# Reading an acidic, greasy helical groove: minibinder mutations against a plasmid stabilization protein

The target is the plasmid stabilization protein from Chryseobacterium, and the binder is a 76-residue minibinder. The site is awkward because it mixes two chemistries. Target helices offer nonpolar patches (Ile17, Ile29, Ile33, Ala40) and the ring of Tyr13, but acids run between them: Glu14, Glu18, Glu26, Asp34, Glu37 and Glu41. Lys44 and Lys81 add positive charge at one end. A binder has to bury grease without stranding charge.

Structures and outcomes here are all model predictions, so real binding effects could differ from what is described.

Target sequence: MRIIFSEIASRSYEDIIEFLSRNWTEKEISLFIDEAEKVAEKLKKGKFNLYQKYSHNVRSALIGKKHVRMFFRKESEDLIKVLLFFDMRQDPQKLLDLLS

Starting binder sequence: GERSFPEFNLLKYYAKQEVRLGFAARRRAAARGEPPPPFKIGDAAAIYEDPSALDRFEGPDRELVREAYERVLAEQ

The predicted pose of the binder on its target:
């Protein structure tokens, strides 16, 4: 399974880490980074169907048992695109807009 | 734009290093009674454009970072 990350996914990942740096310890941020990688590794192994369905071909994973979800879409039988990292405490309309 | 899995894996190591350096800089500024310096995770693209940025990586992750960088190059 090939995995690609959209530009929005990469930016949201970086923005979340910067935001977390204001209130979290270095260790907590490192764990967030590691948990995101674990999800990406499972997706690379084809484990798309283990994750919570969001819509027809979009699923999500909770990162580090916190408020951040990683959203991804199955583009084809051999390709998954990571769409977004999103702090679920934000306005849900923003999530809908970013995934539309 | 879009990033491959090897590029994202490299971003992971870069992000960990920038976090470590940023917290160290905050500790130094606090010790001097100064405001905290800016803390921002940079784009891993800077590493692709200037491999000498890899020299900033320290400790046991240095070899993993080099391996990740080599996989990015192999996909080009």
């Amino acid at each position: 399974m090939r995995i690609i990350f959209s530009e929005i996914a990469s930016r949201s990942y970086e923005d979340i880490i910067e935001f977390l740096s204001r209130n979290w310890t270095e260790k907590e941020i490192s764990l967030f980074i590691d948990e995101a990688e674990k999800v990406a590794e499972k997706l690379k192994k084809g484990k798309f169907n283990l994750y919570q369905k969001y819509s027809h071909n979009v699923r999500s994973a909770l990162i580090g048992k916190k408020h951040v979800r990683m959203f991804f879409r199955k583009e084809s039988e051999d390709l998954i695109k990571v769409l977004l990292f999103f702090d679920m405490r934000q306005d849900p309309q923003k999530l809908l807009d970013l995934l539309s | 734009g879009e990033r491959s899995f090897p590029e994202f894996n490299l971003l992971k190591y870069y992000a960990k290093q920038e976090v470590r350096l940023g917290f160290a800089a905050r500790r130094r500024a606090a010790a001097r009674g100064e405001p905290p310096p800016p803390f921002k995770i940079g784009d891993a693209a800077a590493i692709y454009e200037d491999p000498s940025a890899l020299d900033r990586f320290e400790g046991p992750d240095r070899e993993l970072v080099r391996e990740a960088y080599e996989r990015v190059l192999a996909e080009q």

The starting binder lays its first helix along this groove, with a loop and a second helix covering the Ile17 end. Each step below is compared with the baseline, meaning the best design so far.

## Step 1: E2R

Binder Glu2 sits in the N-terminal loop, where it forms a salt bridge with target Lys81. The mutation reverses its charge. Predicted binding is unchanged, and the baseline stays as it is. Arg2 now rests against target Ile4, with its positive charge close to Lys81. The salt bridge probably contributes little at this edge of the site.

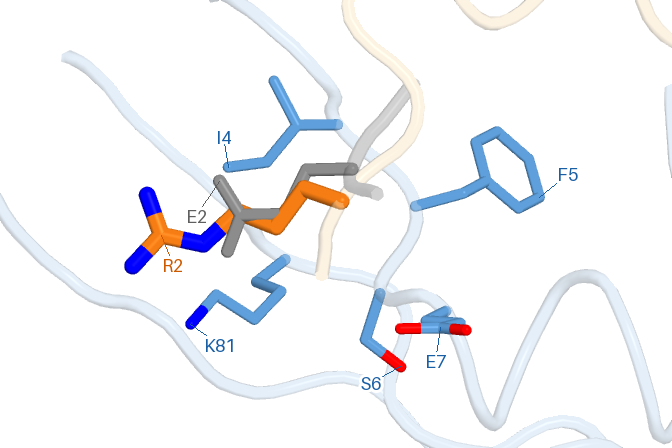
Close-up of E2R, with the old side chain gray, the new one orange, and target Ile4, Phe5, Ser6, Glu7 and Lys81 blue. Each close-up shows one of several predicted models, with close polar atoms joined by dashes; the description keeps to bonds found in a majority of the models.

## Step 2: K40M

Binder Lys40, in the loop before the second helix, lies against target Glu18. Methionine keeps the length but drops the charge. This too leaves predicted binding unchanged, so Lys40 is retained. Met40 has only marginal contact with Glu18, which suggests that the lysine's charge matters little here.

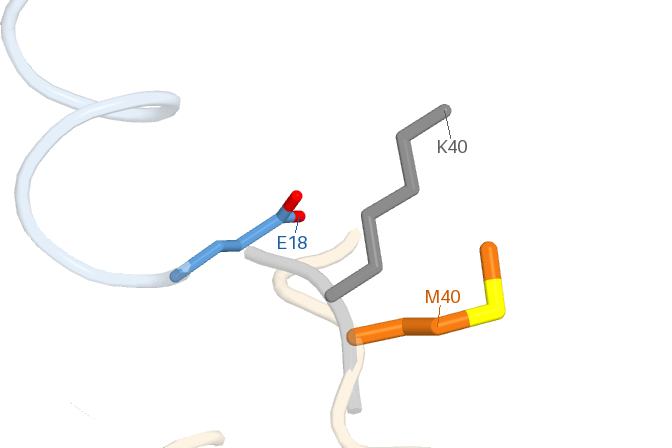
Close-up of K40M, with target Glu18 drawn.

## Step 3: F23L

Binder Phe23, on the first helix, packs against target Thr25, Glu26 and Ile29. Leucine is also nonpolar, but smaller and not aromatic. Predicted binding is much weaker, and Phe23 stays. The model no longer places the binder with confidence, so there are no new contacts to read. Leucine likely fills too little of the space the ring occupied.

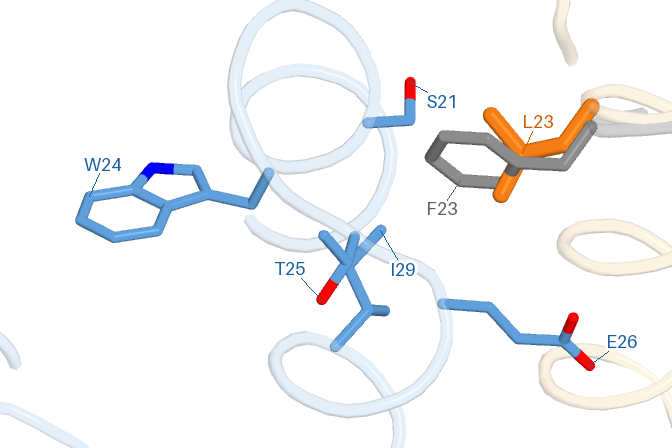
Close-up of F23L, with target Ser21, Trp24, Thr25, Glu26 and Ile29 drawn.

## Step 4: R26I and K40G

Two mutations arrive together. Binder Arg26, on the first helix, hydrogen-bonds to both the backbone and the side chain of target Ser21, while Lys40 packs on Glu18. Predicted binding is far weaker for the pair, and neither is kept. Again the pose is too uncertain to interpret. Isoleucine's side chain cannot hydrogen-bond, a plausible cause, though the pair alone cannot separate the two changes.

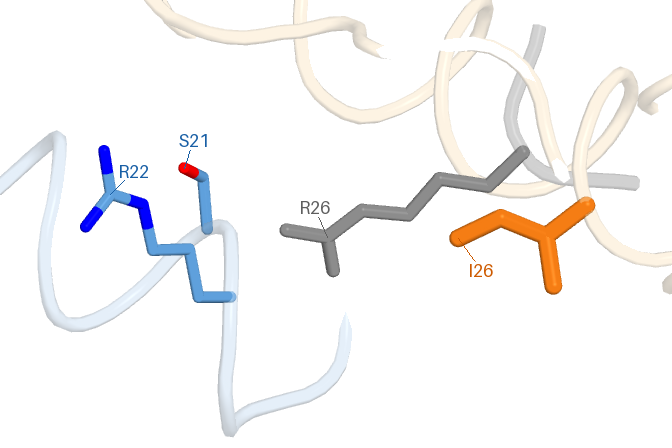
Close-up of R26I, with target Ser21 and Arg22 drawn.

## Step 5: F5Y

Binder Phe5, at the start of the first helix, pairs backbone to backbone with target Ile3 and packs on Ile3, Ala40, Glu41 and Lys44. Tyrosine adds a hydroxyl to the same ring. Predicted binding is unchanged; the baseline keeps Phe5. Tyr5 holds the backbone pairing and touches Ile3, Phe5 and Ala40 of the target. The hydroxyl finds no hydrogen bond in this model, which may be why nothing is gained.

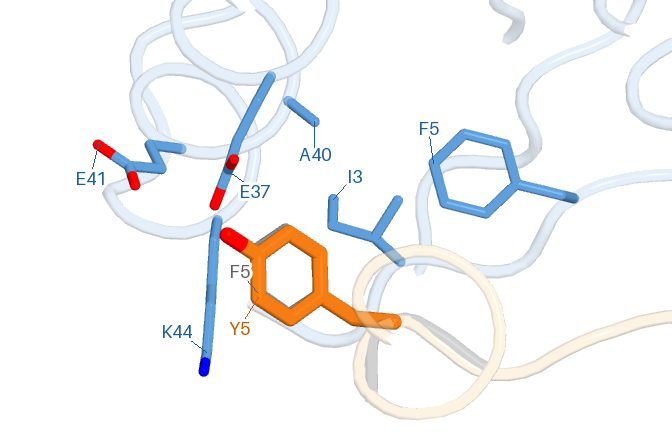
Close-up of F5Y, with target Ile3, Phe5, Glu37, Ala40, Glu41 and Lys44 drawn.

## Step 6: K12R and K40G

Binder Lys12, mid-helix, packs on target Ile33 and Glu37 and forms a salt bridge with Glu37. Lys40 again becomes glycine alongside it. Predicted binding is unchanged for the pair, and neither mutation is carried forward. Arg12 keeps the packing but not the salt bridge, and Gly40 hardly reaches Glu18. Since K40G is tolerated in this company, R26I looks the likelier culprit in step 4.

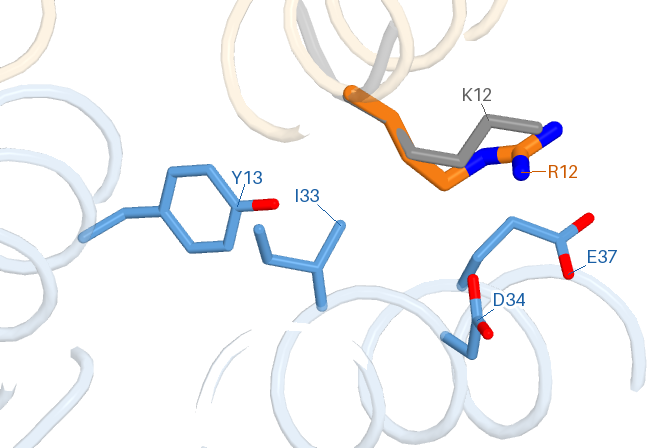
Close-up of K12R, with target Tyr13, Ile33, Asp34 and Glu37 drawn.

## Step 7: R3I

Binder Arg3, in the N-terminal loop, pairs backbone to backbone with target Phe5 and packs on Ser10. Isoleucine swaps a long charged side chain for a compact nonpolar one. Predicted binding is stronger, and R3I joins the baseline. The backbone pairing survives, Ile3 now packs on Phe5, and binder Phe23 gains contact with Ser21. A nonpolar side chain probably suits the phenyl ring better than a charged one.

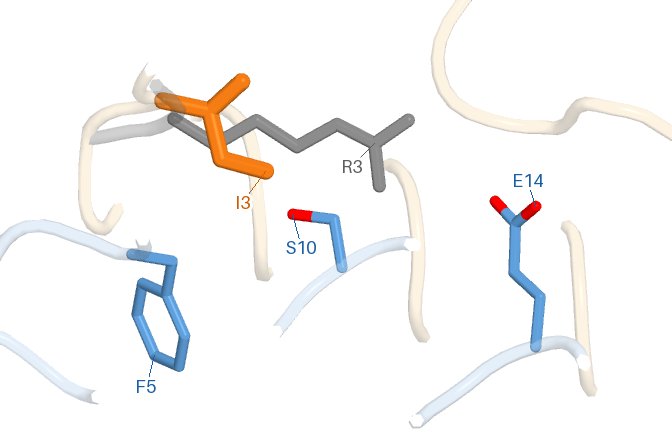
Close-up of R3I, with target Phe5, Ser10 and Glu14 drawn.

## Step 8: F5Y

The mutation from step 5 returns, now beside Ile3. Phe5 has the same target contacts as before: Ile3, Ala40, Glu41 and Lys44. This time predicted binding is improved, and Tyr5 enters the baseline. It keeps all of those contacts and adds packing and a hydrogen bond to Glu37, while binder Phe8 gains contact with Ala36, Glu37 and Ala40. The new hydrogen bond, absent in step 5, is the likely difference.

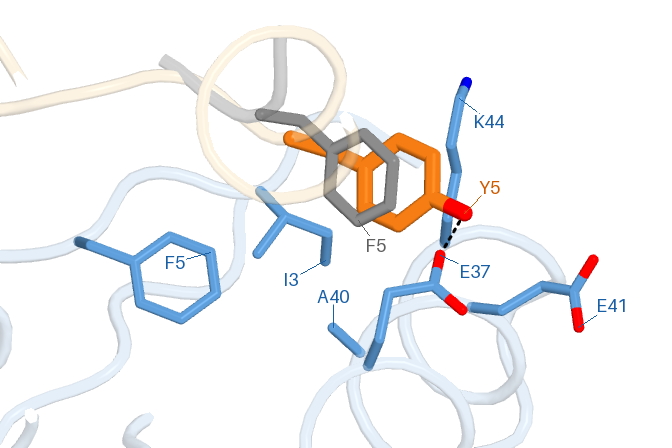
Close-up of F5Y in the later baseline, with target Ile3, Phe5, Glu37, Ala40, Glu41 and Lys44 drawn.

## Step 9: S4F and L11P

Binder Ser4, in the N-terminal loop, grazes target Ile3 and Phe5; Leu11, on the first helix, packs on Tyr13. Both change at once. Predicted binding is much weaker, and both are dropped. No reliable pose remains. Proline tends to disrupt helices, so L11P is a reasonable suspect, but nothing here isolates it from S4F.

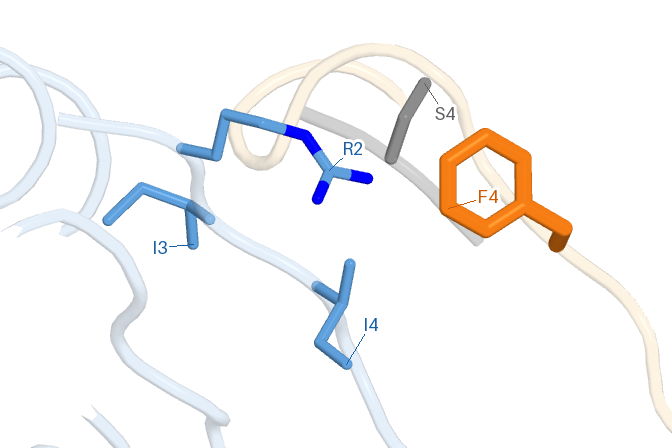
Close-up of S4F laid onto the earlier design's pose, with target Arg2, Ile3 and Ile4 drawn.

## Step 10: I41F

Binder Ile41 opens the second helix and packs on target Tyr13, Glu14 and Ile17. Phenylalanine is bulkier. The result is much weaker predicted binding, so Ile41 remains. Phe41 touches Ile17 and Glu18 instead, and Tyr5 loses its hydrogen bond to Glu37. The larger ring probably fits poorly where isoleucine sat.

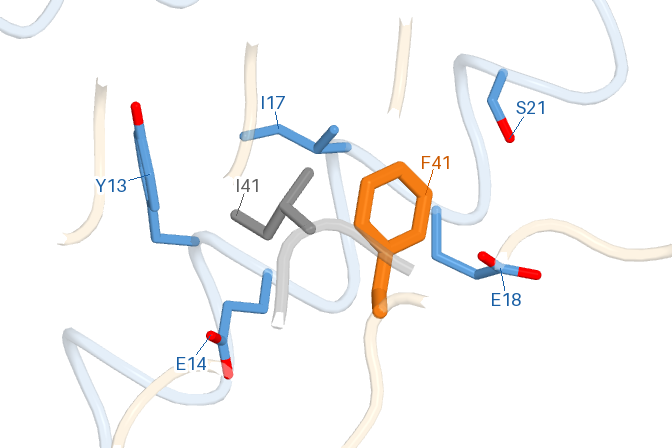
Close-up of I41F, with target Tyr13, Glu14, Ile17, Glu18 and Ser21 drawn.

## Step 11: K12R

Here K12R is tried alone. Lys12 still packs on target Ile33 and Glu37 and bridges to Glu37. Predicted binding is weaker, and the lysine stays. Arg12 retains the packing without the salt bridge, and binder Asn9 loses its hydrogen bond to Glu37. Step 6 also lost the salt bridge, at no predicted cost, so that loss alone does not explain the result.

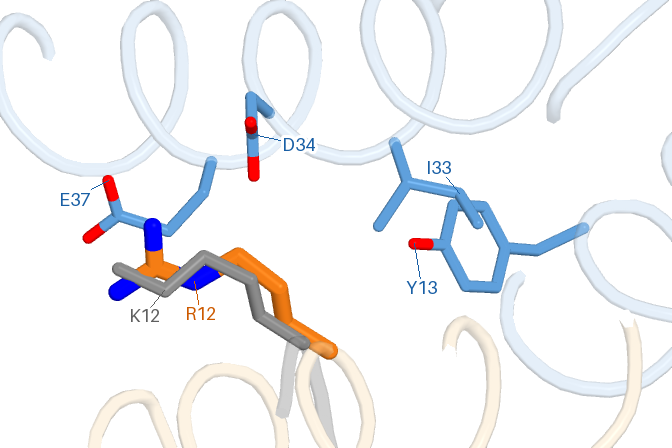
Close-up of K12R on its own, with target Tyr13, Ile33, Asp34 and Glu37 drawn.

## Step 12: K40P

Lys40 packs on target Glu18, and proline now takes its place. Predicted binding is reduced; Lys40 is kept. Pro40 has no lasting target contact, and Tyr5 and Asn9 lose contacts with Glu37. Methionine was tolerated here, so proline's rigid backbone is a likelier problem than the missing charge.

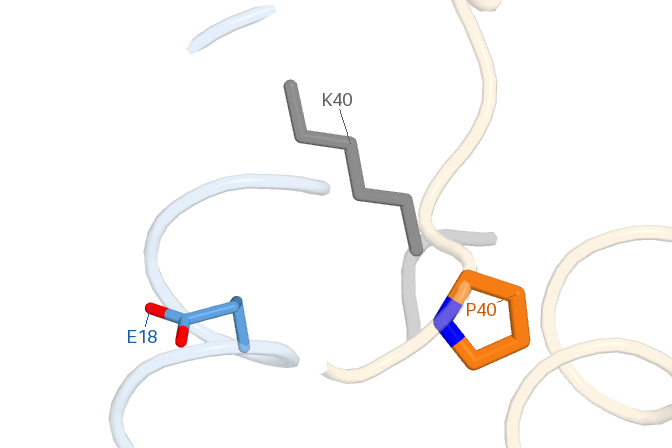
Close-up of K40P, with target Glu18 drawn.

## Step 13: N9R

Binder Asn9, on the first helix, hydrogen-bonds to target Glu37. Arginine offers a full positive charge to the same acid. Even so, predicted binding is weaker, and Asn9 stays. Arg9 does pack on Glu37 and form a salt bridge, but Tyr5 loses its packing on Ile3 and Ile41 its packing on Tyr13. The longer side chain may disturb its neighbors.

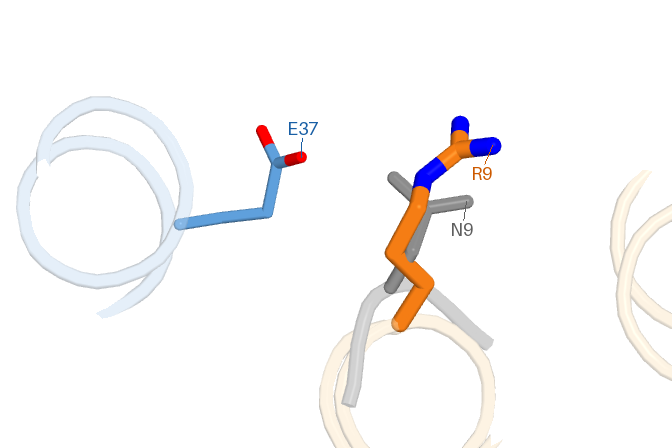
Close-up of N9R, with target Glu37 drawn.

## Step 14: E18F

Binder Glu18, on the first helix, has no lasting target contact, although the target's own Glu18 is nearby. Phenylalanine replaces the acid with an aromatic ring. Predicted binding is stronger, and E18F becomes part of the baseline. Phe18 packs on target Ile17, Glu18 and Ser21, and Leu11 adds contacts with Ser10 and Glu14. Tyr5 loses its hydrogen bond to Glu37, yet the balance is favorable, probably because the ring covers nonpolar surface that the acid left open.

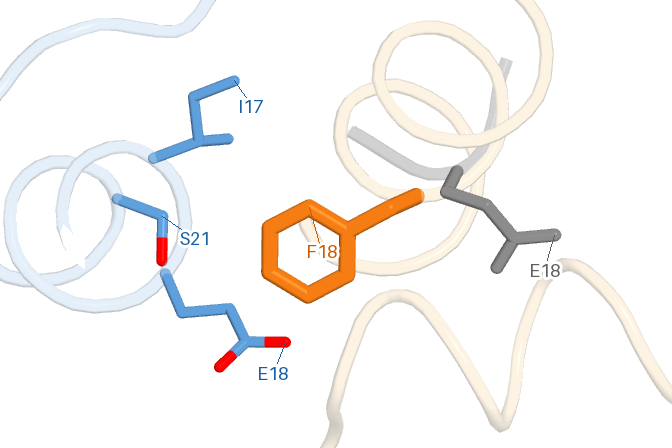
Close-up of E18F, with target Ile17, Glu18 and Ser21 drawn.

## Step 15: L11V

Leu11 now packs on target Ser10, Tyr13 and Glu14. Valine is nonpolar too, but shorter. Predicted binding is far weaker, so Leu11 remains. The model gives no trustworthy pose; the shorter side chain probably leaves a gap.

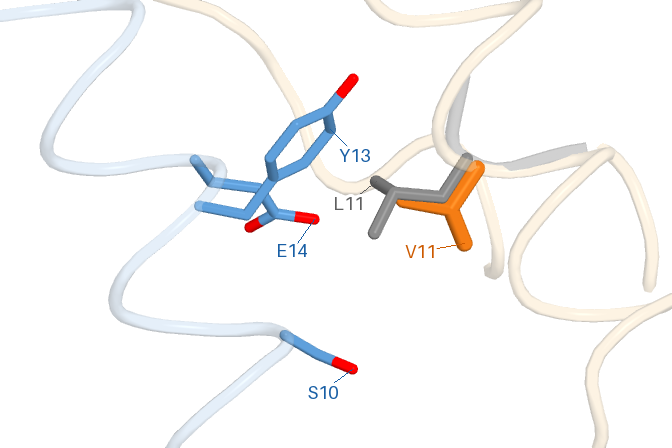
Close-up of L11V, with target Ser10, Tyr13 and Glu14 drawn.

## Step 16: K12R

The lysine-to-arginine swap is tested alone again, now beside Phe18. Lys12 has its usual packing on target Ile33 and Glu37, plus the salt bridge. Predicted binding is much weaker, and Lys12 stays. Arg12 packs on the same two residues without the salt bridge. That is the same local change as in steps 6 and 11, so these contacts do not explain the size of the drop.

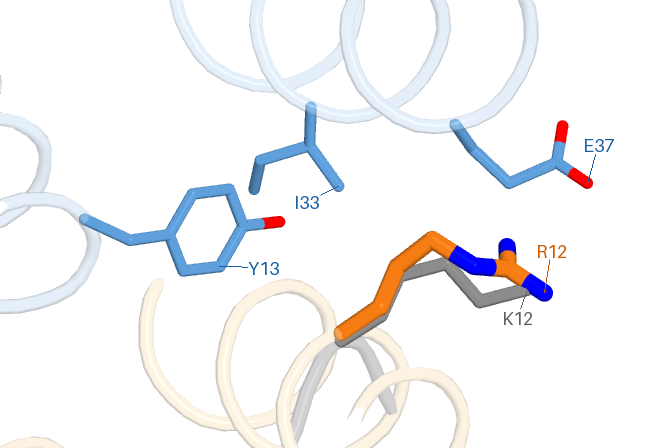
Close-up of K12R beside Phe18, with target Tyr13, Ile33 and Glu37 drawn.

## Step 17: I3M

Binder Ile3 pairs with the backbone of target Phe5 and packs on its ring. Methionine is longer and more flexible, but still nonpolar. Predicted binding is unchanged, and Ile3 is kept. Met3 preserves both contacts and adds Ser10, while Leu11 gives up its own contact there. The similar nonpolar character probably explains the tie.

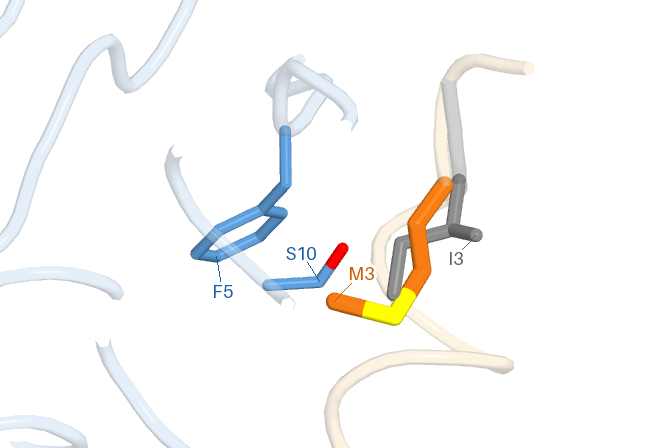
Close-up of I3M, with target Phe5 and Ser10 drawn.

## Step 18: R26K

Arg26 now hydrogen-bonds only to the backbone of target Ser21. Lysine is also positive and can also hydrogen-bond. Predicted binding is unchanged, and the baseline retains arginine. Lys26 makes the same hydrogen bond, which likely accounts for the match.

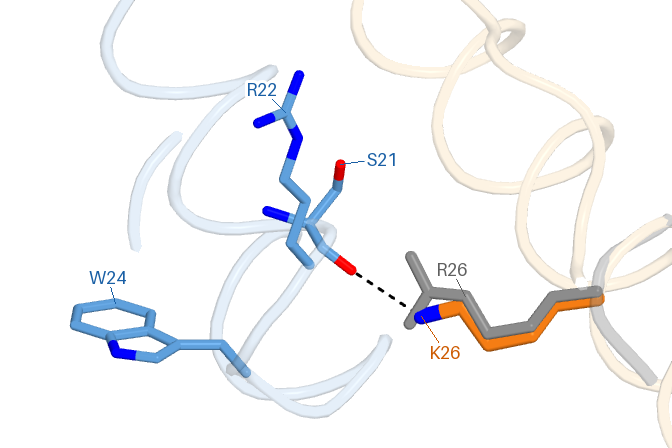
Close-up of R26K, with target Ser21, Arg22 and Trp24 drawn.

## Step 19: K12R and E34L

K12R comes with a partner: binder Glu34, a loop residue with no lasting target contact, becomes leucine. Lys12 starts with its packing on target Ile33 and Glu37 and its salt bridge. Predicted binding is improved, and both mutations are carried forward. Arg12 keeps the packing and the salt bridge, and Tyr5 regains its hydrogen bond to Glu37. Leu34 still touches nothing on the target. K12R alone did badly on this same baseline, so E34L matters, but it was never tried alone and its contacts do not show how it helps.

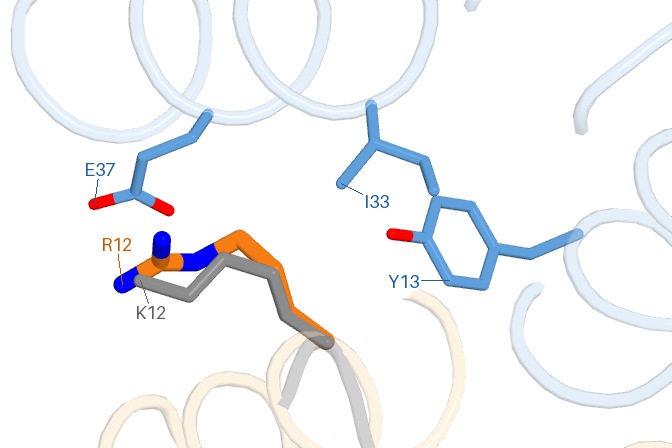
Close-up of K12R from the paired change, with target Tyr13, Ile33 and Glu37 drawn.

## The final design

The best design carries R3I, F5Y, K12R, E18F and E34L, and its predicted binding is much stronger than the starting binder's.

Final binder sequence: GEISYPEFNLLRYYAKQFVRLGFAARRRAAARGLPPPPFKIGDAAAIYEDPSALDRFEGPDRELVREAYERVLAEQ

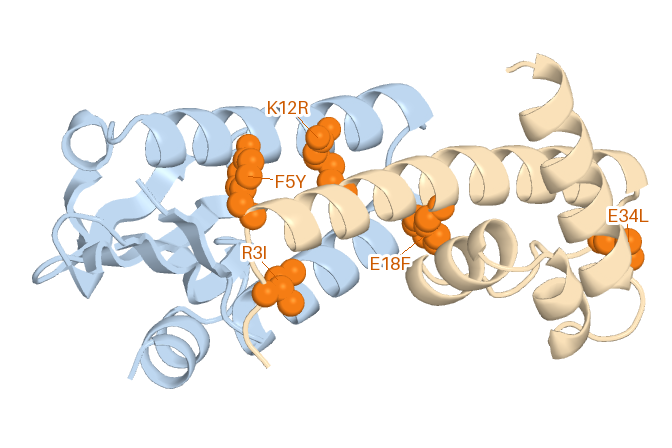
The whole final complex, with the target pale blue, the binder pale orange, and side chains that differ from the start shown as orange spheres.

## What this target wants from a binder

The predictions favor a first helix that presents well-sized nonpolar side chains to the groove. Position 23 wants phenylalanine against Thr25, Glu26 and Ile29, since leucine is not enough. Position 11 wants leucine near Tyr13; valine fails, and proline fails in a pair that leaves its share unproven. Position 18 favors an aromatic ring over an acid, covering Ile17. On the second helix, position 41 favors isoleucine over the bulkier phenylalanine.

At the N-terminal end, position 3 favors a nonpolar side chain against Phe5, with isoleucine and methionine about equal. Position 5 favors an aromatic ring, and tyrosine gains over phenylalanine only once Ile3 is present.

Polar contacts are worth keeping where they fit. Position 26 accepts arginine or lysine, both able to hydrogen-bond to the backbone of Ser21, while isoleucine is a probable but unisolated loss. Position 12 takes a positive side chain facing Glu37, but arginine is favored only together with E34L. At position 9, asparagine is preferred to arginine, so more charge near an acid is not automatically better.

The edges are more forgiving. Position 2 tolerates a charge reversal, and position 40 tolerates methionine, but proline is best avoided there.